A phenylalanine on one of the target's strands, flanked by a histidine and lysines, marked the site addressed by this 71-residue helical minibinder. The target was a single-stranded DNA-binding protein from Bacteroidaceae. All structures and outcomes described here were computed, and none was measured experimentally.

Target sequence: MKRVNNFEITGNCVADARLHSFSTGKQKATFSVAVNYIYETTQEGEKKSVAEFFNVETWDKNVFDLIKKGAPLVVKGFRKGNLVNDKPYYYIVATSVEAFVPDPKEK

Starting binder sequence: MSLEELLRRLREILHALGPGPADEAERVIRENDELPEDVKRAMRRGAREIGIDADALIRELEEVLRRRRAQ

Predicted starting complex, target first:
């Protein structure tokens, strides 16, 4: 039986990435991506939306400069989590981060 | 090594997993003078991600906390 742990999201970077340097010389960037979608359109045509927020990390220095507040991003990776005091801390480990070019008909 | 220095090193390791785990682990340790099993697992995982061995730090922290509980 095949085991699958794949995430793919598109959204906007909430704030500039935070960079972390470790004593071994490794570096990572952490950031959040907001994914907005419309869940209802009223009779008057009003659109109601919600944002889902995803915490992401990347160890790929080549993409650090892409991760700026407001940037539209495609993030592919897998979900990872840790328990501390029985509280889960989930995040996406990105295997790729790319700039997203919205469909011209989208607002 | 003092408790404060051990906790600083713990936080460095756990930042490999994010700031949330580091903050929660420190709070739980300070409140209970105990190093829970899930915190030890997180320390080992974080240490592996940055390329170090956490076992010596875990042992020192357990000993300091044991002494605090006994006194």

In the starting model, the binder's first and third helices met target Phe22 and Asn82, while its second and third held the target segment from Leu83 to Tyr89. Each variant was built on the best design so far and compared with it. Below, mutations are always in the binder, and the residues they contact belong to the target.

Ala16Phe replaced a first-helix residue that lay against Phe22 and hydrogen-bonded through its backbone to Lys28. The variant ranked worse, and no reliable binding pose emerged. The space beside Phe22 was probably too tight for another ring.

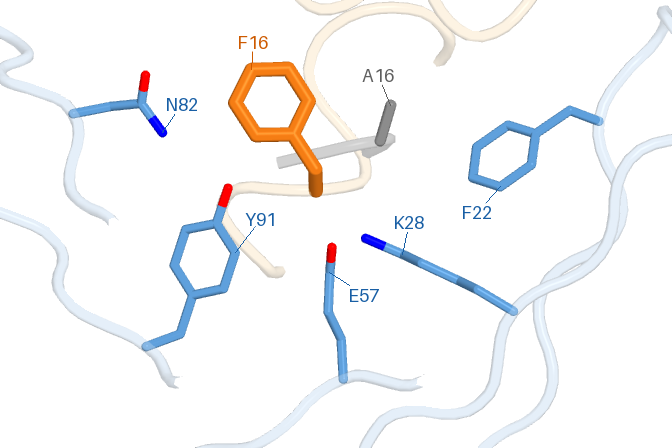
Ala16Phe overlaid on the earlier pose near Phe22, Lys28 and Glu57, with the old side chain gray, the new one orange and target residues blue. These views use one predicted model apiece and draw its polar contacts as dashes; some don't hold up in repeat predictions, and the text doesn't count them.

Glu12Leu and Arg27Gln were tested together. Glu12, in the first helix, grazed Phe22 and Ser23, and Arg27, in the second, sat near the like-charged Lys87. The pair ranked worse, with an uncertain pose. Removing a possible repulsion was evidently not enough, although neither mutation could be blamed individually.

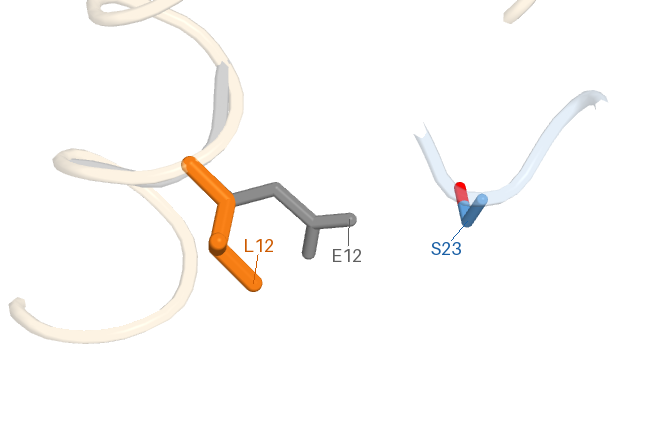
Glu12Leu overlaid on the earlier pose, beside Ser23.

Leu17Trp enlarged a first-helix side chain resting on Asn82, while Glu49Asp shortened a third-helix residue that formed a salt bridge with Lys80 and a backbone hydrogen bond to Lys26. This variant ranked worse and could not be placed with confidence. Crowding by the indole or the shorter reach of the acid might have been responsible.

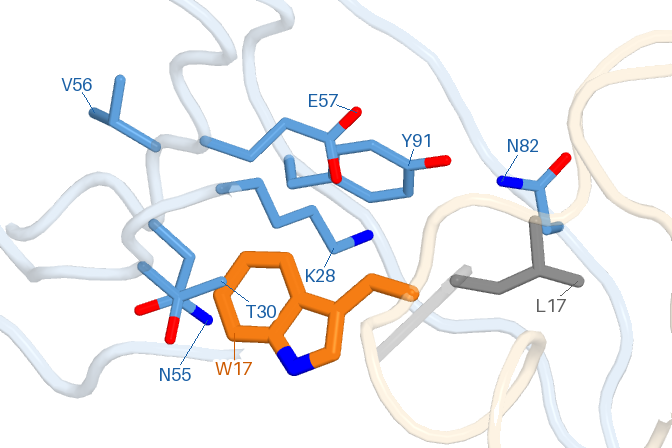
Leu17Trp among target residues including Asn55, Glu57, Asn82 and Tyr91.

Ala16Trp, at the contact with Phe22 and Lys28, was combined with Pro19Thr, at a loop residue that brushed Arg18. The result ranked worse, without a dependable pose. This was consistent with limited room at position 16, though the loss of proline may also have mattered.

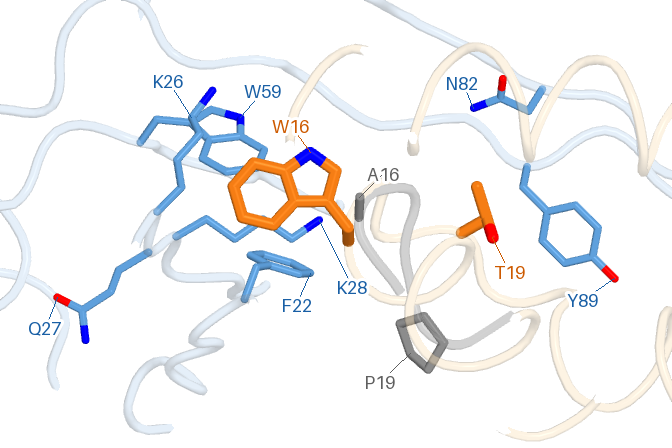
Ala16Trp and Pro19Thr overlaid on the earlier pose, near Phe22, Lys28, Trp59 and Tyr89.

Leu17Ala trimmed the side chain that rested on Asn82. It ranked better and became the best design so far. The Ala17 backbone hydrogen-bonded to Asn82 and Tyr91, and binder Ile50 gained contact with Trp59, although binder Asp38 lost its bond to the Asp86 backbone. The smaller residue probably let the helix end approach these polar groups more closely.

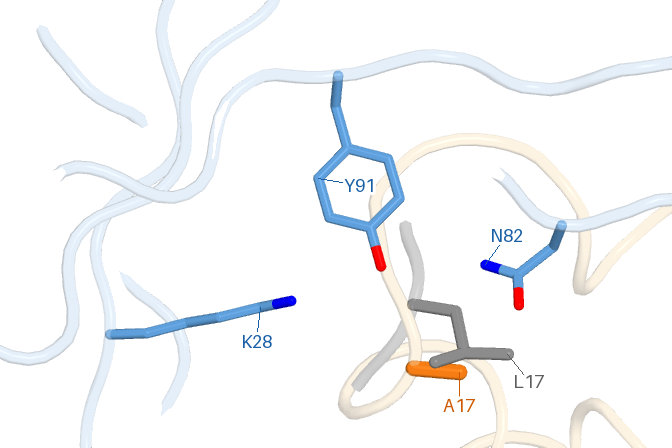
Leu17Ala with Lys28, Asn82 and Tyr91.

Pro21Gly removed a ring that sat against Val84 and Tyr89 from the loop after the first helix. The variant ranked far worse and had no well-defined pose. In this sequence context, the loop may have relied on proline's rigidity or packing.

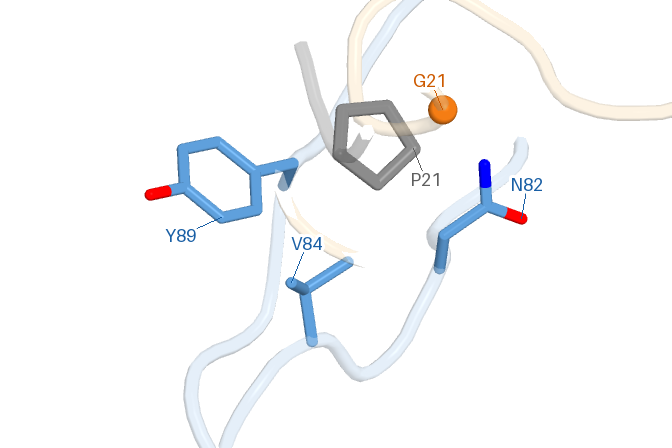
Pro21Gly with Asn82, Val84 and Tyr89.

Pro21Val altered the same contact and was paired with Ala25Asp, at a second-helix position that just reached Val84. Together they ranked worse. Val21 lay against Asn82 and Val84 but not Tyr89, and Asp25 found no stable partner. Binder Glu24 lost its hydrogen bond to Asn85 and its packing against Asn85 and Lys87, suggesting that the second helix had shifted.

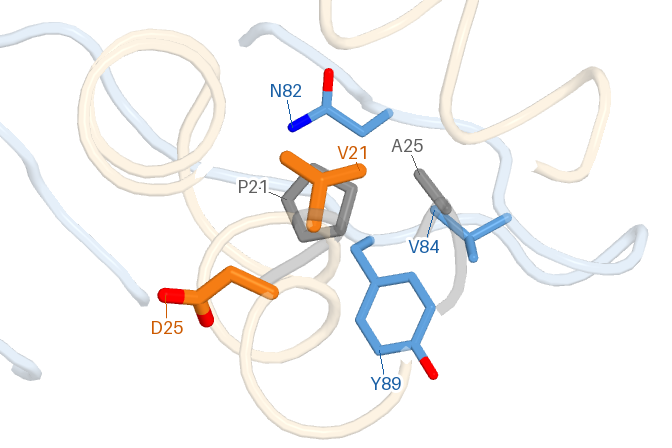
Pro21Val and Ala25Asp with Asn82, Val84 and Tyr89.

Glu12Asp shortened a residue that, in the Ala17 design, leaned on Phe22 and Ser23 and hydrogen-bonded to the side chain and backbone of Ser23. The ranking was essentially unchanged, and the mutation was not kept. Asp12 only grazed Phe22, while binder His15 gained contact with that ring. The Ser23 bonds therefore seemed dispensable or readily compensated.

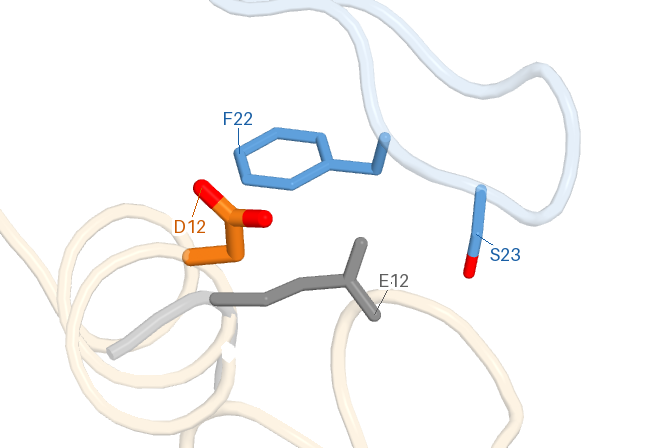
Glu12Asp beside Phe22 and Ser23.

Ala16Leu put a branched aliphatic side chain where alanine had met Phe22. It ranked far worse, and its placement was unreliable. Together with the phenylalanine and tryptophan variants, this pointed to size rather than aromaticity as the difficulty.

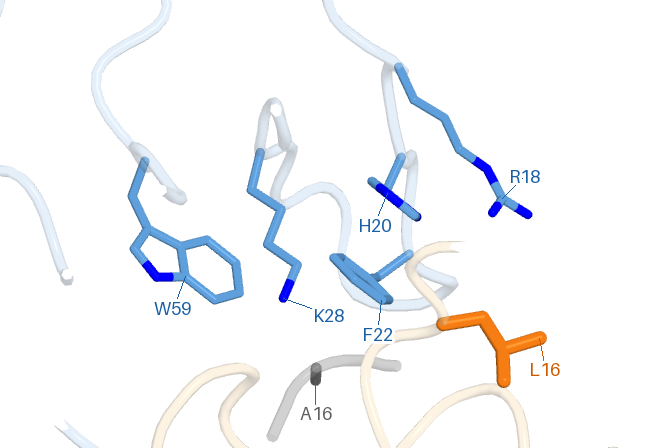
Ala16Leu overlaid on the earlier pose, near His20, Phe22, Lys28 and Trp59.

Ile52Val shortened a residue in the loop after the third helix that lay against Thr24. The variant ranked about the same, and isoleucine was retained. Val52 made only marginal contact with Thr24, so this packing probably contributed little.

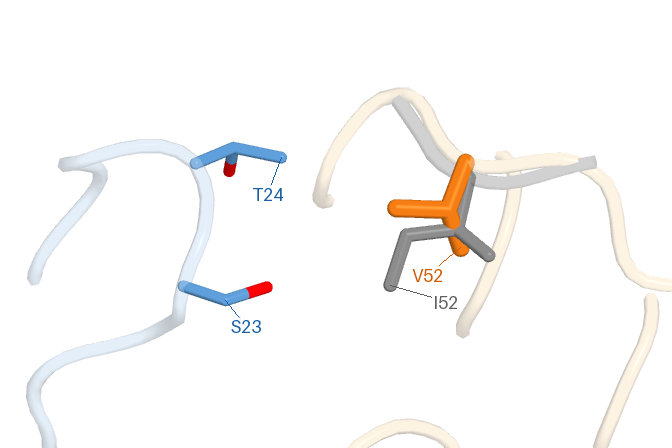
Ile52Val beside Ser23 and Thr24.

His15Trp, Pro19Phe and Ala54Pro were introduced together. His15, in the first helix, made a backbone hydrogen bond to Lys28, Pro19 now rested on Tyr91, and Ala54, in the fourth helix, had no stable target contact. The combination ranked far better, and all three mutations were carried forward.

Trp15 kept the backbone bond and lay across Arg18, His20 and Phe22. Phe19 settled against Thr30, Phe31, Asn55, Val56 and Tyr91, while Pro54 stayed off the interface. Binder Glu24 traded its Val84 and Asn85 contacts for a hydrogen bond to Tyr89, and binder Asn32 and Asp38 bonded to Asn85 and the Asp86 backbone, respectively. Flat rings suit the strand surfaces that such proteins commonly use to stack DNA bases, so aromatic packing was a plausible explanation, but no mutation was tested alone.

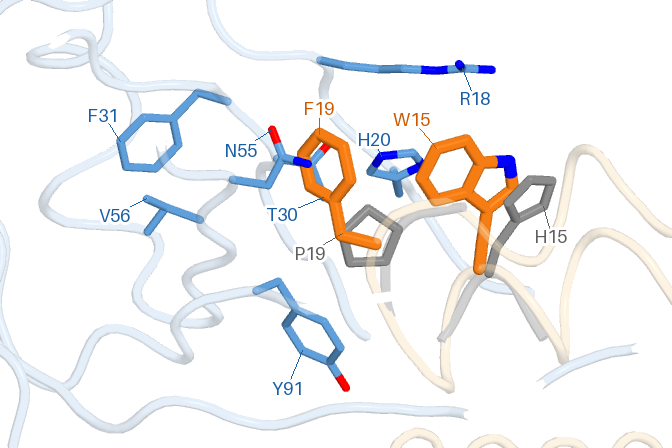
Pro19Phe and His15Trp with Arg18, His20, Thr30, Phe31, Asn55, Val56 and Tyr91.

Leu14Met changed a first-helix residue with no persistent target contact. It ranked better and was adopted. Met14 only skimmed Val84, but binder Glu24 returned to Val84 and Asn85, giving up its bond to Tyr89, and binder Val39 lost contact with Asn85. The flexible methionine may have acted indirectly, by adjusting how the helices sat together.

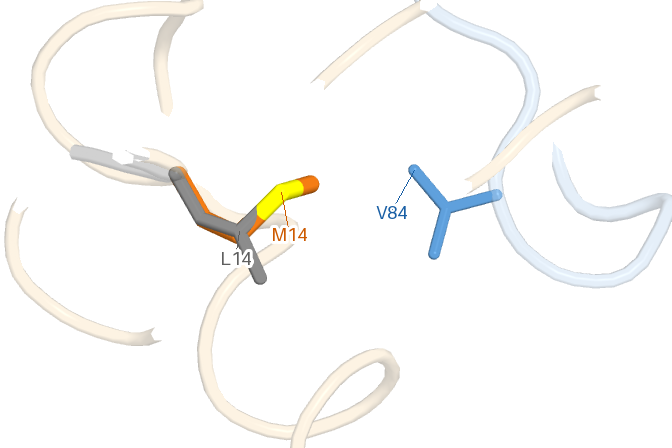
Leu14Met beside Val84.

Asp33Asn neutralized a residue in the loop between the second and third helices, away from the target. This variant ranked worse. Asn33 likewise made no contact, yet binder Trp15 lost Thr30, Phe19 lost Val56, and Asp38 lost its bond to the Asp86 backbone. How the change reached these positions was unclear.

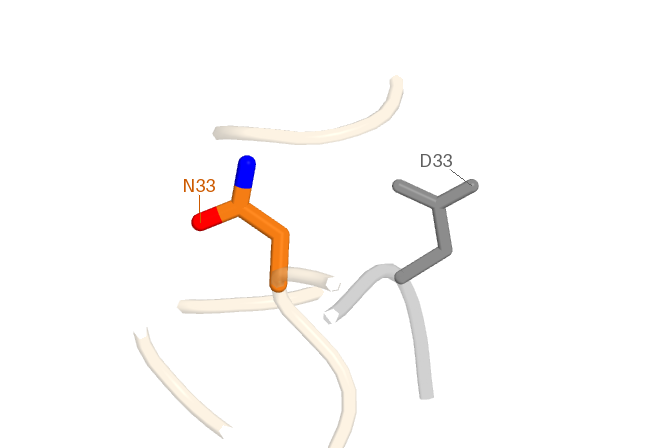
Asp33Asn with the old binder overlaid on the new pose and no target residue close enough to be drawn.

Arg9Leu, at a first-helix position with no lasting target contact, was combined with Pro21Gly, at the contact with Val84 and Tyr89. The pair ranked far worse, and no convincing pose was obtained. This resembled the earlier Pro21Gly result, although the effect of Arg9Leu could not be separated.

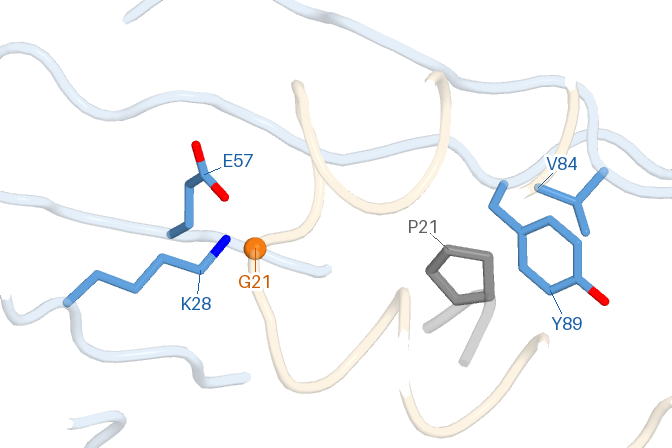
Pro21Gly overlaid on the earlier pose, with Lys28, Glu57, Val84 and Tyr89.

Arg27Glu, Asp38Glu and Glu49Val were made together. Arg27 lay near Lys87. Asp38, in the third helix, sat against Leu83 and Val84 and hydrogen-bonded to the backbone of Asn85 and Asp86, despite the latter's like charge. Glu49 contacted Lys26, Trp59 and Lys80. The variant ranked far worse and lacked a reliable pose. Any benefit of an acid near Lys87 may have been outweighed by lengthening Asp38 or removing the Lys80 salt bridge.

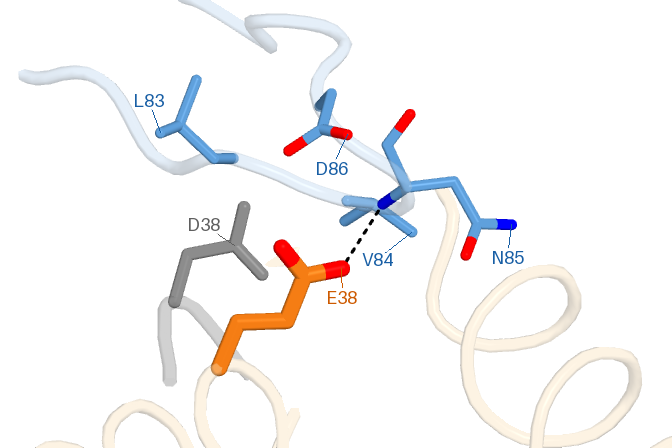
Asp38Glu with Leu83, Val84, Asn85 and Asp86.

Pro21Gly and Asp33Asn were then combined, removing the ring against Val84 and Tyr89 and the charge on the non-contacting loop. Although each had featured in poorer variants, together they ranked better and became the best design so far. Gly21 barely reached Val84 and Tyr89, Asn33 remained off the interface, and binder Glu24 lost its packing against Asn85. The contacts did not explain the gain, which suggested that both mutations depended on their sequence context.

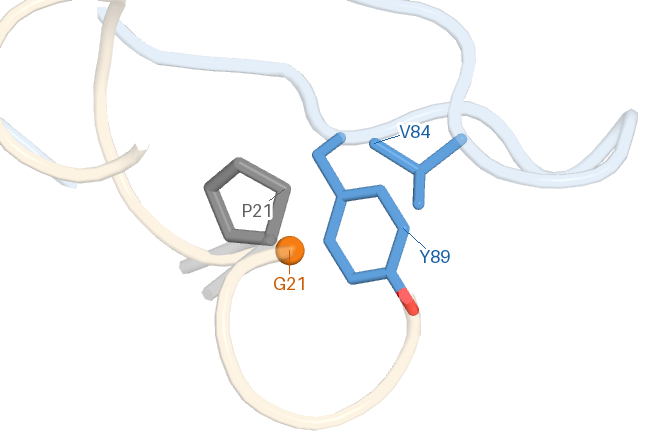
Pro21Gly with Val84 and Tyr89.

Glu12Ser shortened the residue that touched Phe22 and hydrogen-bonded to Ser23, while Gly20Asp added a charged side chain at a loop position that brushed Tyr89. This variant ranked far worse, with its pose left uncertain. Because Glu12Asp had shed the Ser23 bonds harmlessly, the loop may have needed glycine at position 20, though serine at position 12 could not be excluded as the cause.

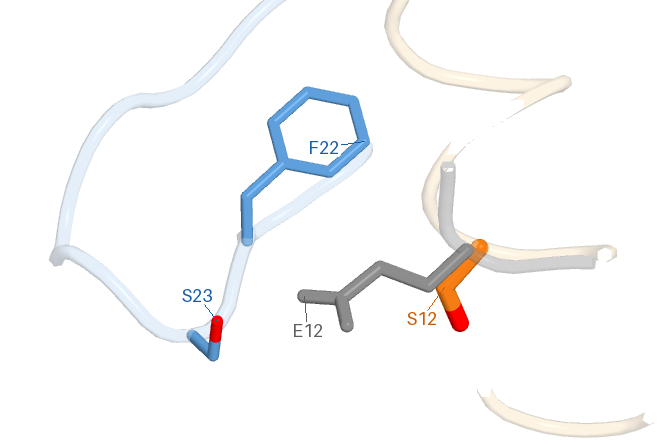
Glu12Ser overlaid on the earlier pose, beside Phe22 and Ser23.

The best design overall carried Leu14Met, His15Trp, Leu17Ala, Pro19Phe, Pro21Gly, Asp33Asn and Ala54Pro. It ranked far better than the starting design, and its interface was predicted with confidence.

Final binder sequence: MSLEELLRRLREIMWAAGFGGADEAERVIRENNELPEDVKRAMRRGAREIGIDPDALIRELEEVLRRRRAQ

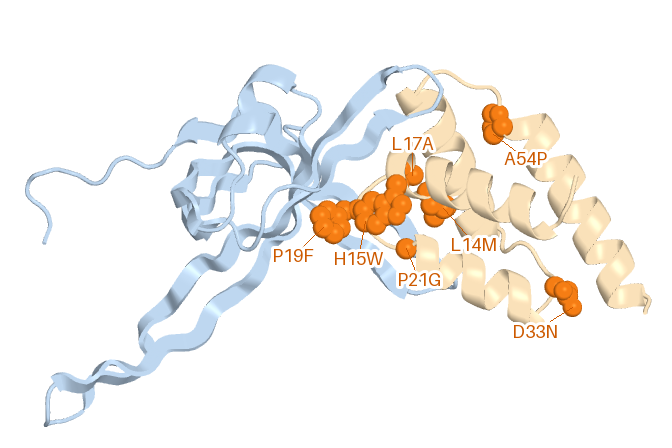
The final complex, with the target pale blue, the binder pale orange and side chains that differ from the start shown as orange spheres.

The predictions favored aromatic residues on the target's strands, with binder Trp15 over Arg18, His20 and Thr30, and Phe19 against Thr30, Phe31, Asn55, Val56 and Tyr91. Between them, they favored small side chains: Ala16 against Phe22, and Ala17 with its backbone bonded to Asn82 and Tyr91. Polar residues held the neighboring target segment, with binder Glu24 engaging Asn85 and Lys87, Asp38 the backbone of Asn85 and Asp86, and Arg45 the Gly81 backbone and Asn82. Binder Glu49 and Ile50 covered Trp59, and Ile50 also met Phe22. Several of these contacts were retained without being tested individually.

The models argued most clearly against bulk at binder position 16 and, less conclusively, against tryptophan at 17, aspartate at 20 and changing the acids at 38 and 49. Modest shortening at 12 and 52 was tolerated, while glycine at 21 and asparagine at 33 were favored only in combination.